# Side-chain changes in a nanobody designed against a DNA ligase BRCT domain

The target was the BRCT domain of DNA ligase from *Petrotoga mobilis*.

Target sequence: KLEGPLKGLVICQTGALSKMTRQEFAEYVESKGGTFSENVTKKTNILVVGENPGSKLDKAQSYGITIMSEEEFFDKYGES

Starting nanobody, numbered sequentially along the chain: QVQLQESGGGLVQPGGSLRLSCAASGLTSSINLASWYRQAPGKERELVATTLFSIGYTQYADSVKGRFTISRDNAKNTVSLQMNSLKPEDTAVYYCNLWALEGYYQLSYWGQGTQVTVSS

Folding the sequences together gives this model.
Amino acid sequence: KLEGPLKGLVICQTGALSKMTRQEFAEYVESKGGTFSENVTKKTNILVVGENPGSKLDKAQSYGITIMSEEEFFDKYGES
Amino acid sequence: QVQLQESGGGLVQPGGSLRLSCAASGLTSSINLASWYRQAPGKERELVATTLFSIGYTQYADSVKGRFTISRDNAKNTVSLQMNSLKPEDTAVYYCNLWALEGYYQLSYWGQGTQVTVSS
């Protein structure tokens, strides 16, 4: 958990991802050195948005948190 | 420098329509999210509409659903808000908020606001 491209990042999810379940995404984040958060807080670095997002999107906007679609996120932090 | 210019505000009678536009200049990256906010005197700024372009998601405040439509004009980096069936309670300064994804982080830009006044 101390190593990887997500080291030091707190990641949250809203909406359904096409590539994996929420549990799988949480495990992915942790395996790459990040911290998966169930809720958006001011400590959150990135909100990853899938289909039919909920209220977390509004919170992320209000806190100035980086918002990425699933595709945008894996483009930057995924392995090719 | 990135600069946002809002236009289309003005005075309109109840039941009328206005189309607001927000044009960005100086951006070197793609806008992935756009929002319109409004703030009436003595009230907090409130979200009116949001669209996340990469997944086609759009959401409106309940108070404007069915009356307002957020869209991107054919010219890139231009976002519009079509406001129909306007009511006095829609009177506010309207602000455009654009978010651009620049590599690993996102930057948010605000316009200076355009006044919309709905009064008979």

All structures and outcomes reported here were predicted by a structural model and, however plausible, have not been verified by measurement.

## Trial 1: I55L

In the starting design, which served as the first reference, I55 of CDR2 grazed target V49, G50 and S69. It was changed to leucine. According to the model, I55L likely had little effect on binding, and it was not kept.

L55 sat more closely against the same target residues, while binder W99 lost contact with target I67. The gain and the loss may have offset each other.

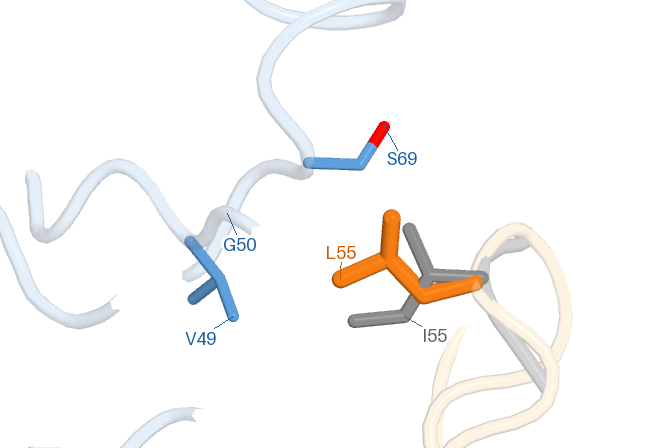
The I55L change, with the old side chain in gray, the new one in orange and target V49, G50 and S69 in blue. Only one of the repeated predictions is pictured each time, with dashes for its possible hydrogen bonds; the description keeps to bonds found in a majority of the models.

## Trial 2: S54D, I55D and Y104R

S54D and I55D in CDR2 were combined with Y104R in CDR3. S54 had lightly touched target S69 and E72, I55 had grazed target V49, G50 and S69, and Y104 had rested against target K76 and Y77. In the prediction, the variant seemed to bind far less strongly than the reference, and it was discarded.

The model could not place it reliably. The aspartates may have been repelled by target E71 and E72, and the arginine by target K76, but these effects could not be separated.

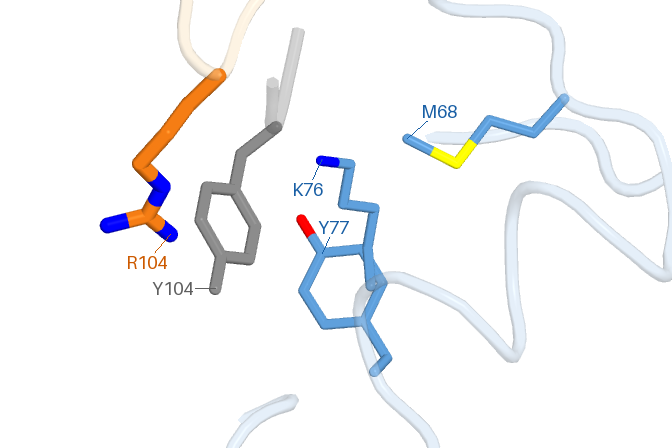
Y104R overlaid on the reference pose, with target M68, K76 and Y77.

## Trial 3: L52I

L52 in CDR2, which lay against target V49, became isoleucine. Judged against the reference, the variant's predicted hold on the target was much looser, so leucine stayed.

No dependable binding arrangement emerged. Because the two residues match in size and are both hydrophobic, shape was the probable cause: isoleucine branches at the β-carbon, next to the backbone, where this site may lack room.

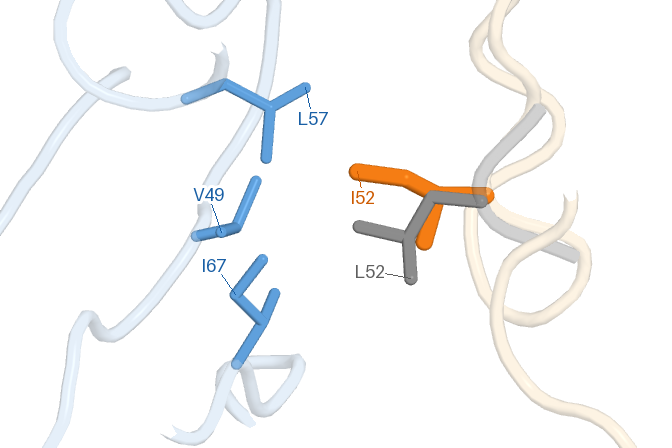
L52I beside target V49, L57 and I67.

## Trial 4: L33P, S54F and Q106Y

This trial made one change in each CDR: L33P, S54F and Q106Y. L33 had contacted target Q61 and I67, and S54 had brushed target S69 and E72. Q106 had lain against target T66 and I67, hydrogen bonding to the I67 backbone and, through its own backbone, to T66. Modelled binding trailed that of the reference by a wide margin, and the changes were dropped.

The variant's position on the target was uncertain. Proline could have distorted CDR1, or either aromatic ring could have crowded a polar site.

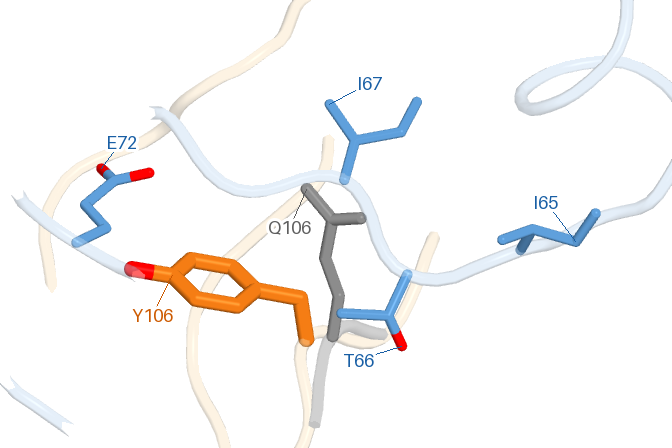
Q106Y overlaid on the reference pose, with target I65, T66, I67 and E72.

## Trial 5: S54Q and Y105G

S54Q in CDR2 was paired with Y105G in CDR3. Both original residues had made only glancing contact, S54 with target S69 and E72, and Y105 with target T66. The model indicated that the pair likely enhanced binding, and the variant became the reference.

Q54 packed against target S69 and E72, while G105 still only skimmed target T66. Elsewhere, binder L52 reached target L57 and binder Q59 formed a hydrogen bond to target D58, although binder Q106 lost its packing against target I67. Glutamine's longer, uncharged side chain may suit this acidic edge, but added flexibility from glycine could also have contributed.

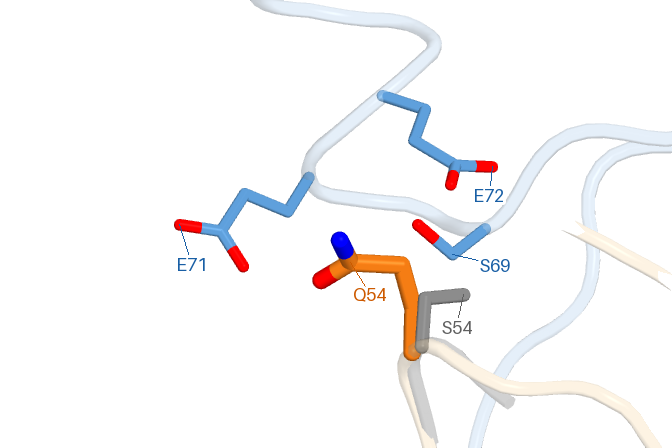
S54Q beside target S69, E71 and E72.

## Trial 6: L33S and S35K

Two CDR1 changes, L33S and S35K, were made together. L33 had rested on target Q61 and I67, and S35 had hydrogen bonded to the same Q61. The modelled variant appeared to bind much less strongly than the reference and was set aside.

Its contacts could not be assigned with confidence. Serine probably left the hydrophobic target I67 less covered, and lysine may have been too long for the space beside target Q61.

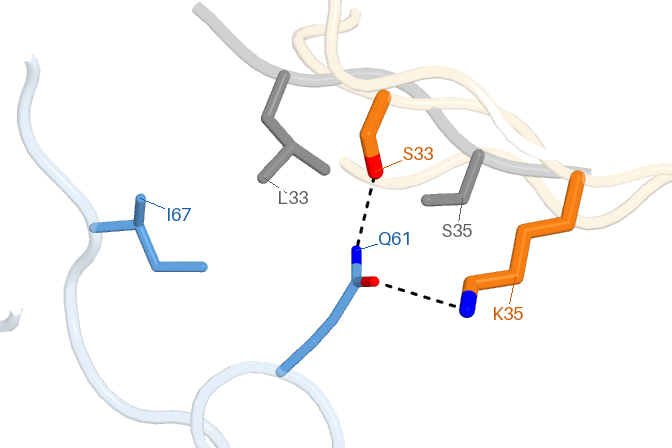
L33S and S35K with target Q61 and I67.

## Trial 7: L33W and I55L

L33W replaced the leucine lying against target Q61 and I67, and I55L replaced the isoleucine near target V49, G50 and S69. Relative to the reference, the computed hold on the target was far looser, and neither change was retained.

The model settled on no clear complex. Since I55L alone had been neutral in the starting design, L33W was the likelier cause, perhaps because its large indole ring did not fit.

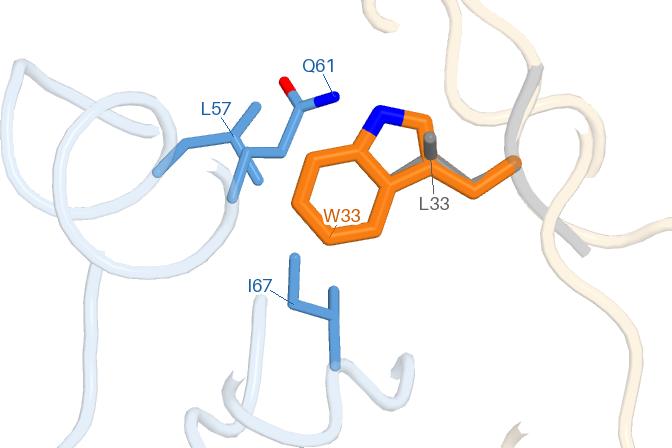
L33W overlaid on the reference pose, with target L57, Q61 and I67.

## Trial 8: T58S

T58S removed a methyl group from a CDR2 residue that had no consistent contact with the target. Predicted binding surpassed that of the reference, and the change was carried forward.

S58 did not steadily engage the target either, but binder T50 now packed against target Q61, its hydrogen-bond partner. A small adjustment of CDR2 was possible, though the contacts gave no direct explanation.

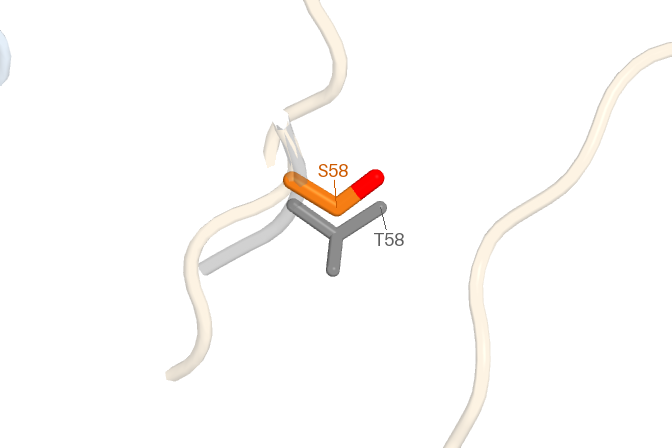
T58S, with no target residue near enough to be drawn.

## Trial 9: L52P

Binder L52, by now touching both V49 and L57 of the target, was changed to proline. From what the model showed, L52P likely diminished binding severely, and the reference stood.

No trustworthy pose was obtained. Proline probably could not reach across this hydrophobic patch, and its ring may have strained the CDR2 backbone.

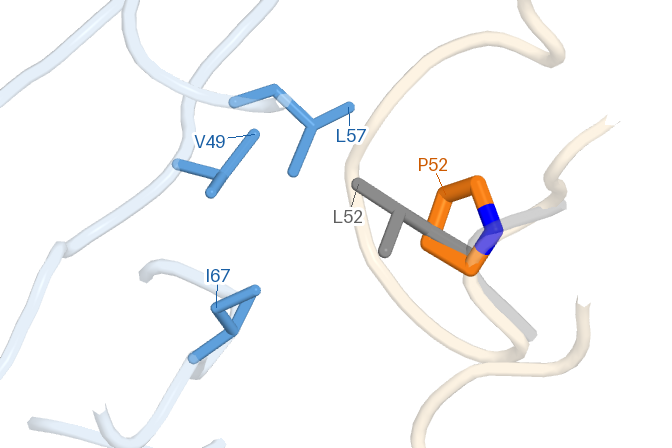
L52P overlaid on the reference pose, with target V49, L57 and I67.

## Trial 10: L52M, Y57H and W99R

L52M and Y57H in CDR2 were combined with W99R in CDR3. L52 had touched target V49 and L57, Y57 had covered target P53 and L57 and hydrogen bonded to the P53 backbone, and W99 had lain across target Q61, G64 and I67. In the model, the variant seemed to bind more strongly than the reference, which it replaced.

M52 kept the leucine's contacts and added target I67 and S69. H57 touched only target P53, and R99 exchanged the tryptophan's packing for a hydrogen bond to the backbone of target I65. Binder framework residue L47 met target D58, and binder Q59 gained contact with target L57 and a hydrogen bond to the target G54 backbone, while binder Q54 lost its packing against target E72. Flexible, unbranched methionine plausibly filled the hydrophobic patch more fully, but no change was tested alone.

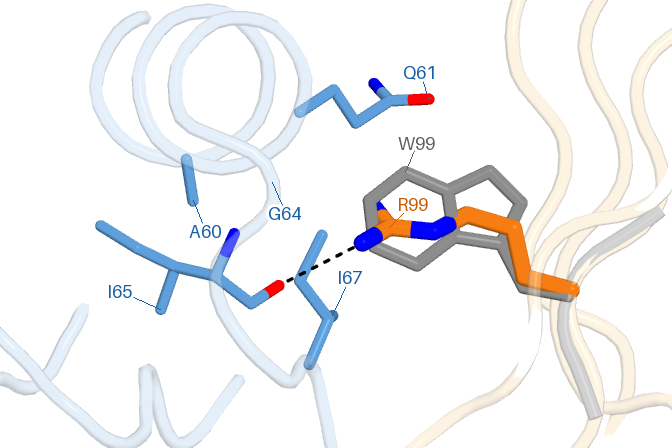
W99R with target A60, Q61, G64, I65 and I67.

## Trial 11: Q59M and Y104M

Q59M and Y104M introduced methionines into CDR2 and CDR3. Q59 had touched target L57 and hydrogen bonded to target D58 and the G54 backbone, and Y104 had rested on target K76 and Y77. Judged against the reference, the variant's predicted hold was much looser, and it was discarded.

M59 retained only the contact with target L57, M104 retained only target Y77, and binder L47 parted from target D58. The loss of glutamine's hydrogen bonds, of tyrosine's broad ring, or of both probably accounted for the decline.

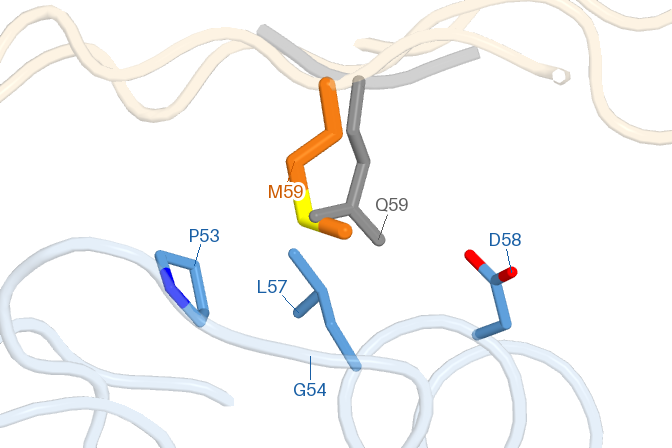
Q59M with target P53, G54, L57 and D58.

## Trial 12: M52V, H57T and G103D

M52V and H57T in CDR2 accompanied G103D in CDR3. M52 had spanned target V49, L57, I67 and S69, H57 had touched target P53, and the G103 backbone had hydrogen bonded to target K76. Computed binding fell far behind that of the reference, and the changes were not kept.

T57 and D103 preserved their predecessors' contacts, but V52 only just reached target L57. Binder I55 settled against target V49 and G50, whereas binder Q59 lost its bond to target D58 and binder Y104 left target K76 and Y77. Short, β-branched valine was the leading suspect, consistent with L52I.

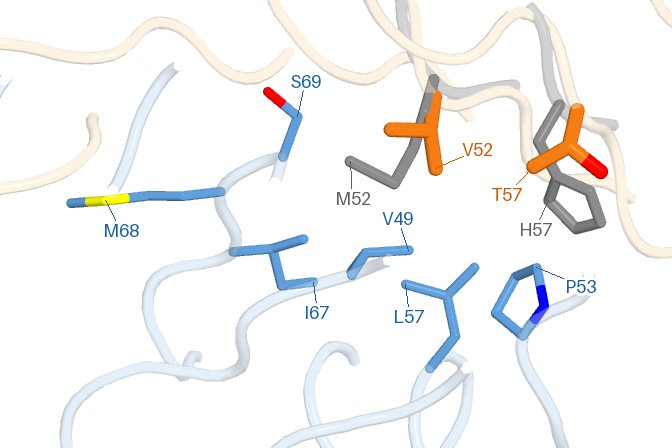
M52V and H57T with target V49, P53, L57, I67, M68 and S69.

## Trial 13: L33M and L101M

L33M in CDR1 was paired with L101M in CDR3. L33 had contacted target Q61 and I67, and L101 had contacted target M68 and E72. The model suggested that the pair likely weakened binding greatly, so both leucines remained.

M33 kept the same partners, but M101 touched only target M68. Contacts of binder M52 with target S69 and of binder Q59 with target L57 also disappeared. Leucine's more compact shape may fit one or both sites better, although these modest shifts did not fully explain so large a drop.

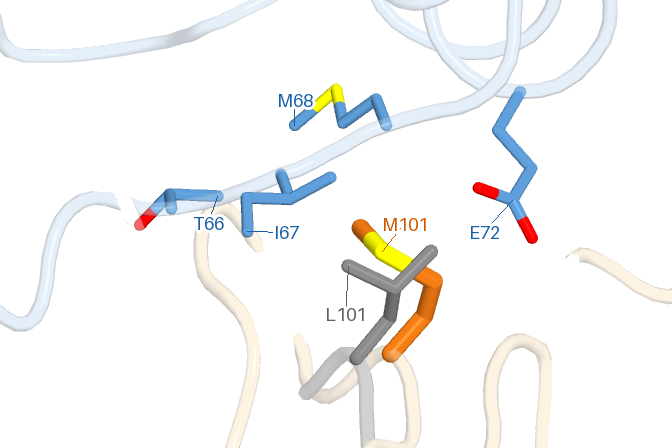
L101M with target T66, I67, M68 and E72.

## Trial 14: Q59Y

Q59Y replaced the binder glutamine that lay against target L57 and bonded to target D58 and the G54 backbone. As predicted by the model, the variant appeared to bind far less strongly than the reference, and it was dropped.

Y59 still touched target L57 but made neither hydrogen bond. Binder Q54 regained packing against target E72 and lost a hydrogen bond to target S69. Together with Q59M, this suggested that packing at position 59 could not substitute for the amide's polar contacts.

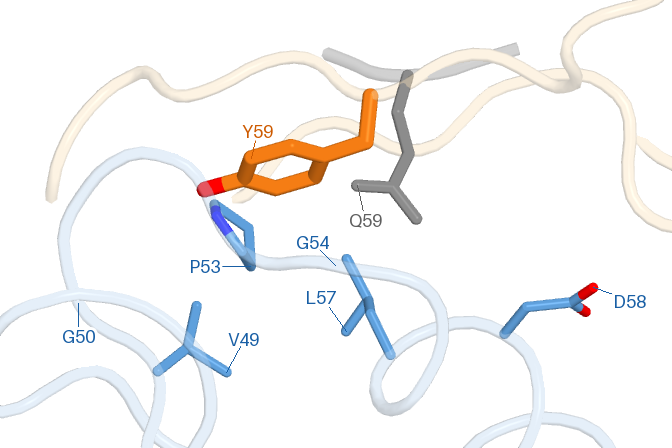
Q59Y with target V49, G50, P53, G54, L57 and D58.

## Trial 15: N32H and H57Q

N32H in CDR1 was combined with H57Q in CDR2. N32 had sat against target E72 and hydrogen bonded both to it and to the backbone of target I67, while H57 had touched target P53. Compared with the reference, the modelled hold was much looser, and neither change was adopted.

The variant could not be positioned with certainty. The bulkier histidine may have failed to reproduce asparagine's bridging geometry, though H57Q could have contributed.

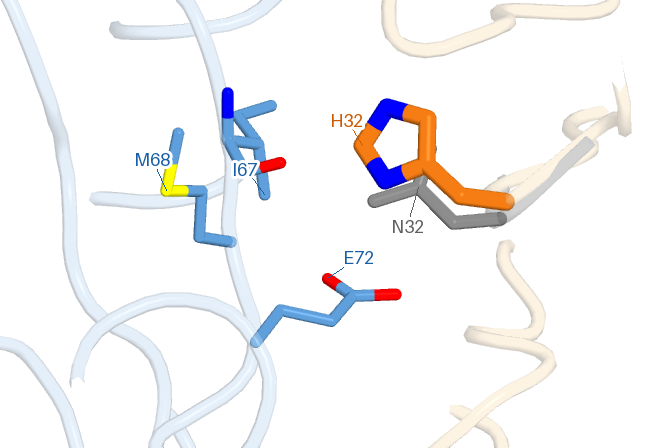
N32H beside target I67, M68 and E72.

## Trial 16: N32D and H57Y

N32D altered the asparagine bridging target E72 and the I67 backbone, and H57Y restored the starting tyrosine where histidine had touched target P53. Predicted binding lagged far behind that of the reference, which was retained.

D32 lost the hydrogen bonds and placed a negative charge close to target E72. Y57 recovered its former contacts with target P53 and L57. Binder M52 left target S69, and binder Q54 traded its bond and packing with target E71 for packing against target E72. Since earlier references had tolerated Y57, repulsion and the missing hydrogen-bond donor at position 32 were the likelier causes.

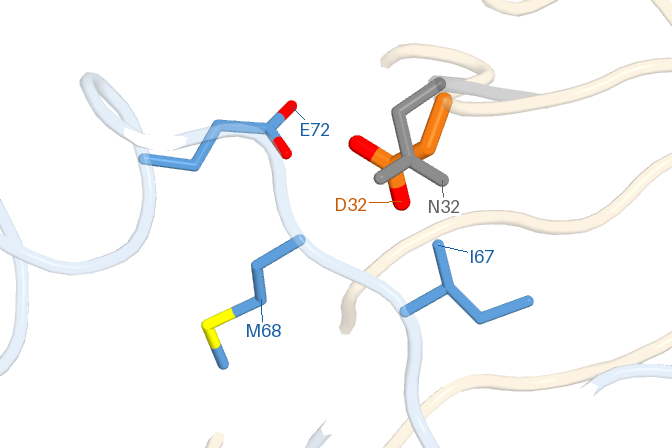
N32D beside target I67, M68 and E72.

## Trial 17: N32S, L33F and Y104T

N32S, L33F and Y104T were introduced together. N32 had bonded to target I67 and E72, L33 had rested on target Q61 and I67, and Y104 had covered target K76 and Y77. According to the model, the combination likely diminished binding sharply, and it was discarded.

No well-defined complex was found. Serine and threonine may have been too short for their sites and phenylalanine too bulky, but their individual effects remained unknown.

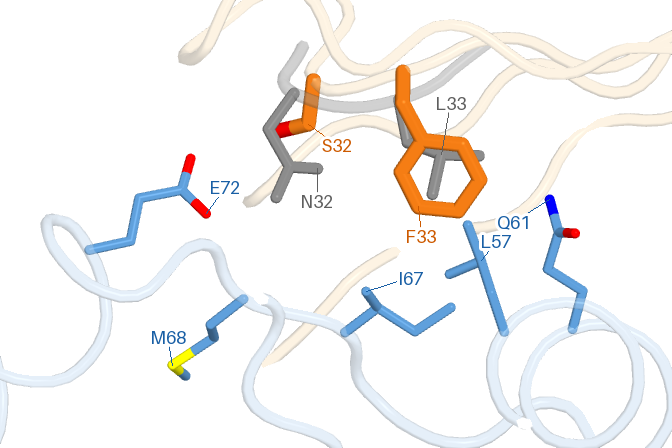
L33F and N32S with target L57, Q61, I67, M68 and E72.

## Final design and predicted preferences

The best design came from trial 10 and carried L52M, S54Q, Y57H, T58S, W99R and Y105G. It was predicted to bind far better than the starting nanobody, and its interface was modelled with confidence.

Final sequence: QVQLQESGGGLVQPGGSLRLSCAASGLTSSINLASWYRQAPGKERELVATTMFQIGHSQYADSVKGRFTISRDNAKNTVSLQMNSLKPEDTAVYYCNLRALEGYGQLSYWGQGTQVTVSS

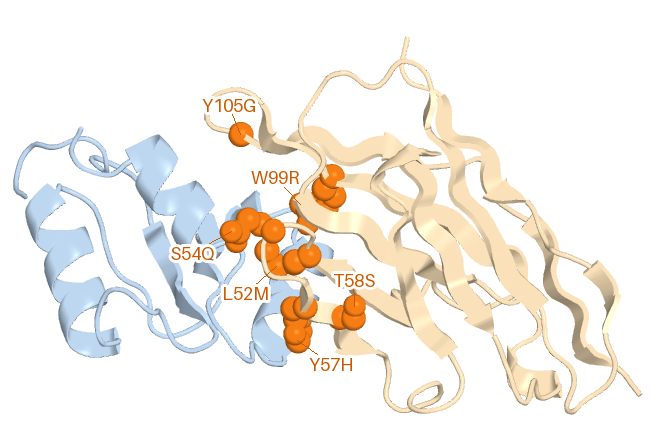
The whole final complex, with the target in pale blue, the binder in pale orange and the side chains that differ from the start as orange spheres.

The predictions favored closely fitted hydrophobic side chains on the binder: methionine or leucine at 52 over target V49 and L57, leucine at 33 against target Q61 and I67, leucine at 101 against target M68, and tyrosine at 104 against target K76 and Y77.

Around these, they favored neutral hydrogen-bonding groups, particularly amides facing the target's acids. Binder N32 bridged target I67 and E72, binder Q54 bonded to target S69 and E71, and binder Q59 bonded to target G54 and D58. The binder's small S35 and T50 held target Q61, while its R99 and Q106 engaged the target backbone at I65 and I67.

Single changes argued most directly against β-branching or proline at binder position 52, and against exchanging the amide at 59 for an aromatic ring. With less certainty, because the changes came in combination, the predictions also favored keeping N32, L33, S35, L101 and Y104 and avoiding negative charge near target E72.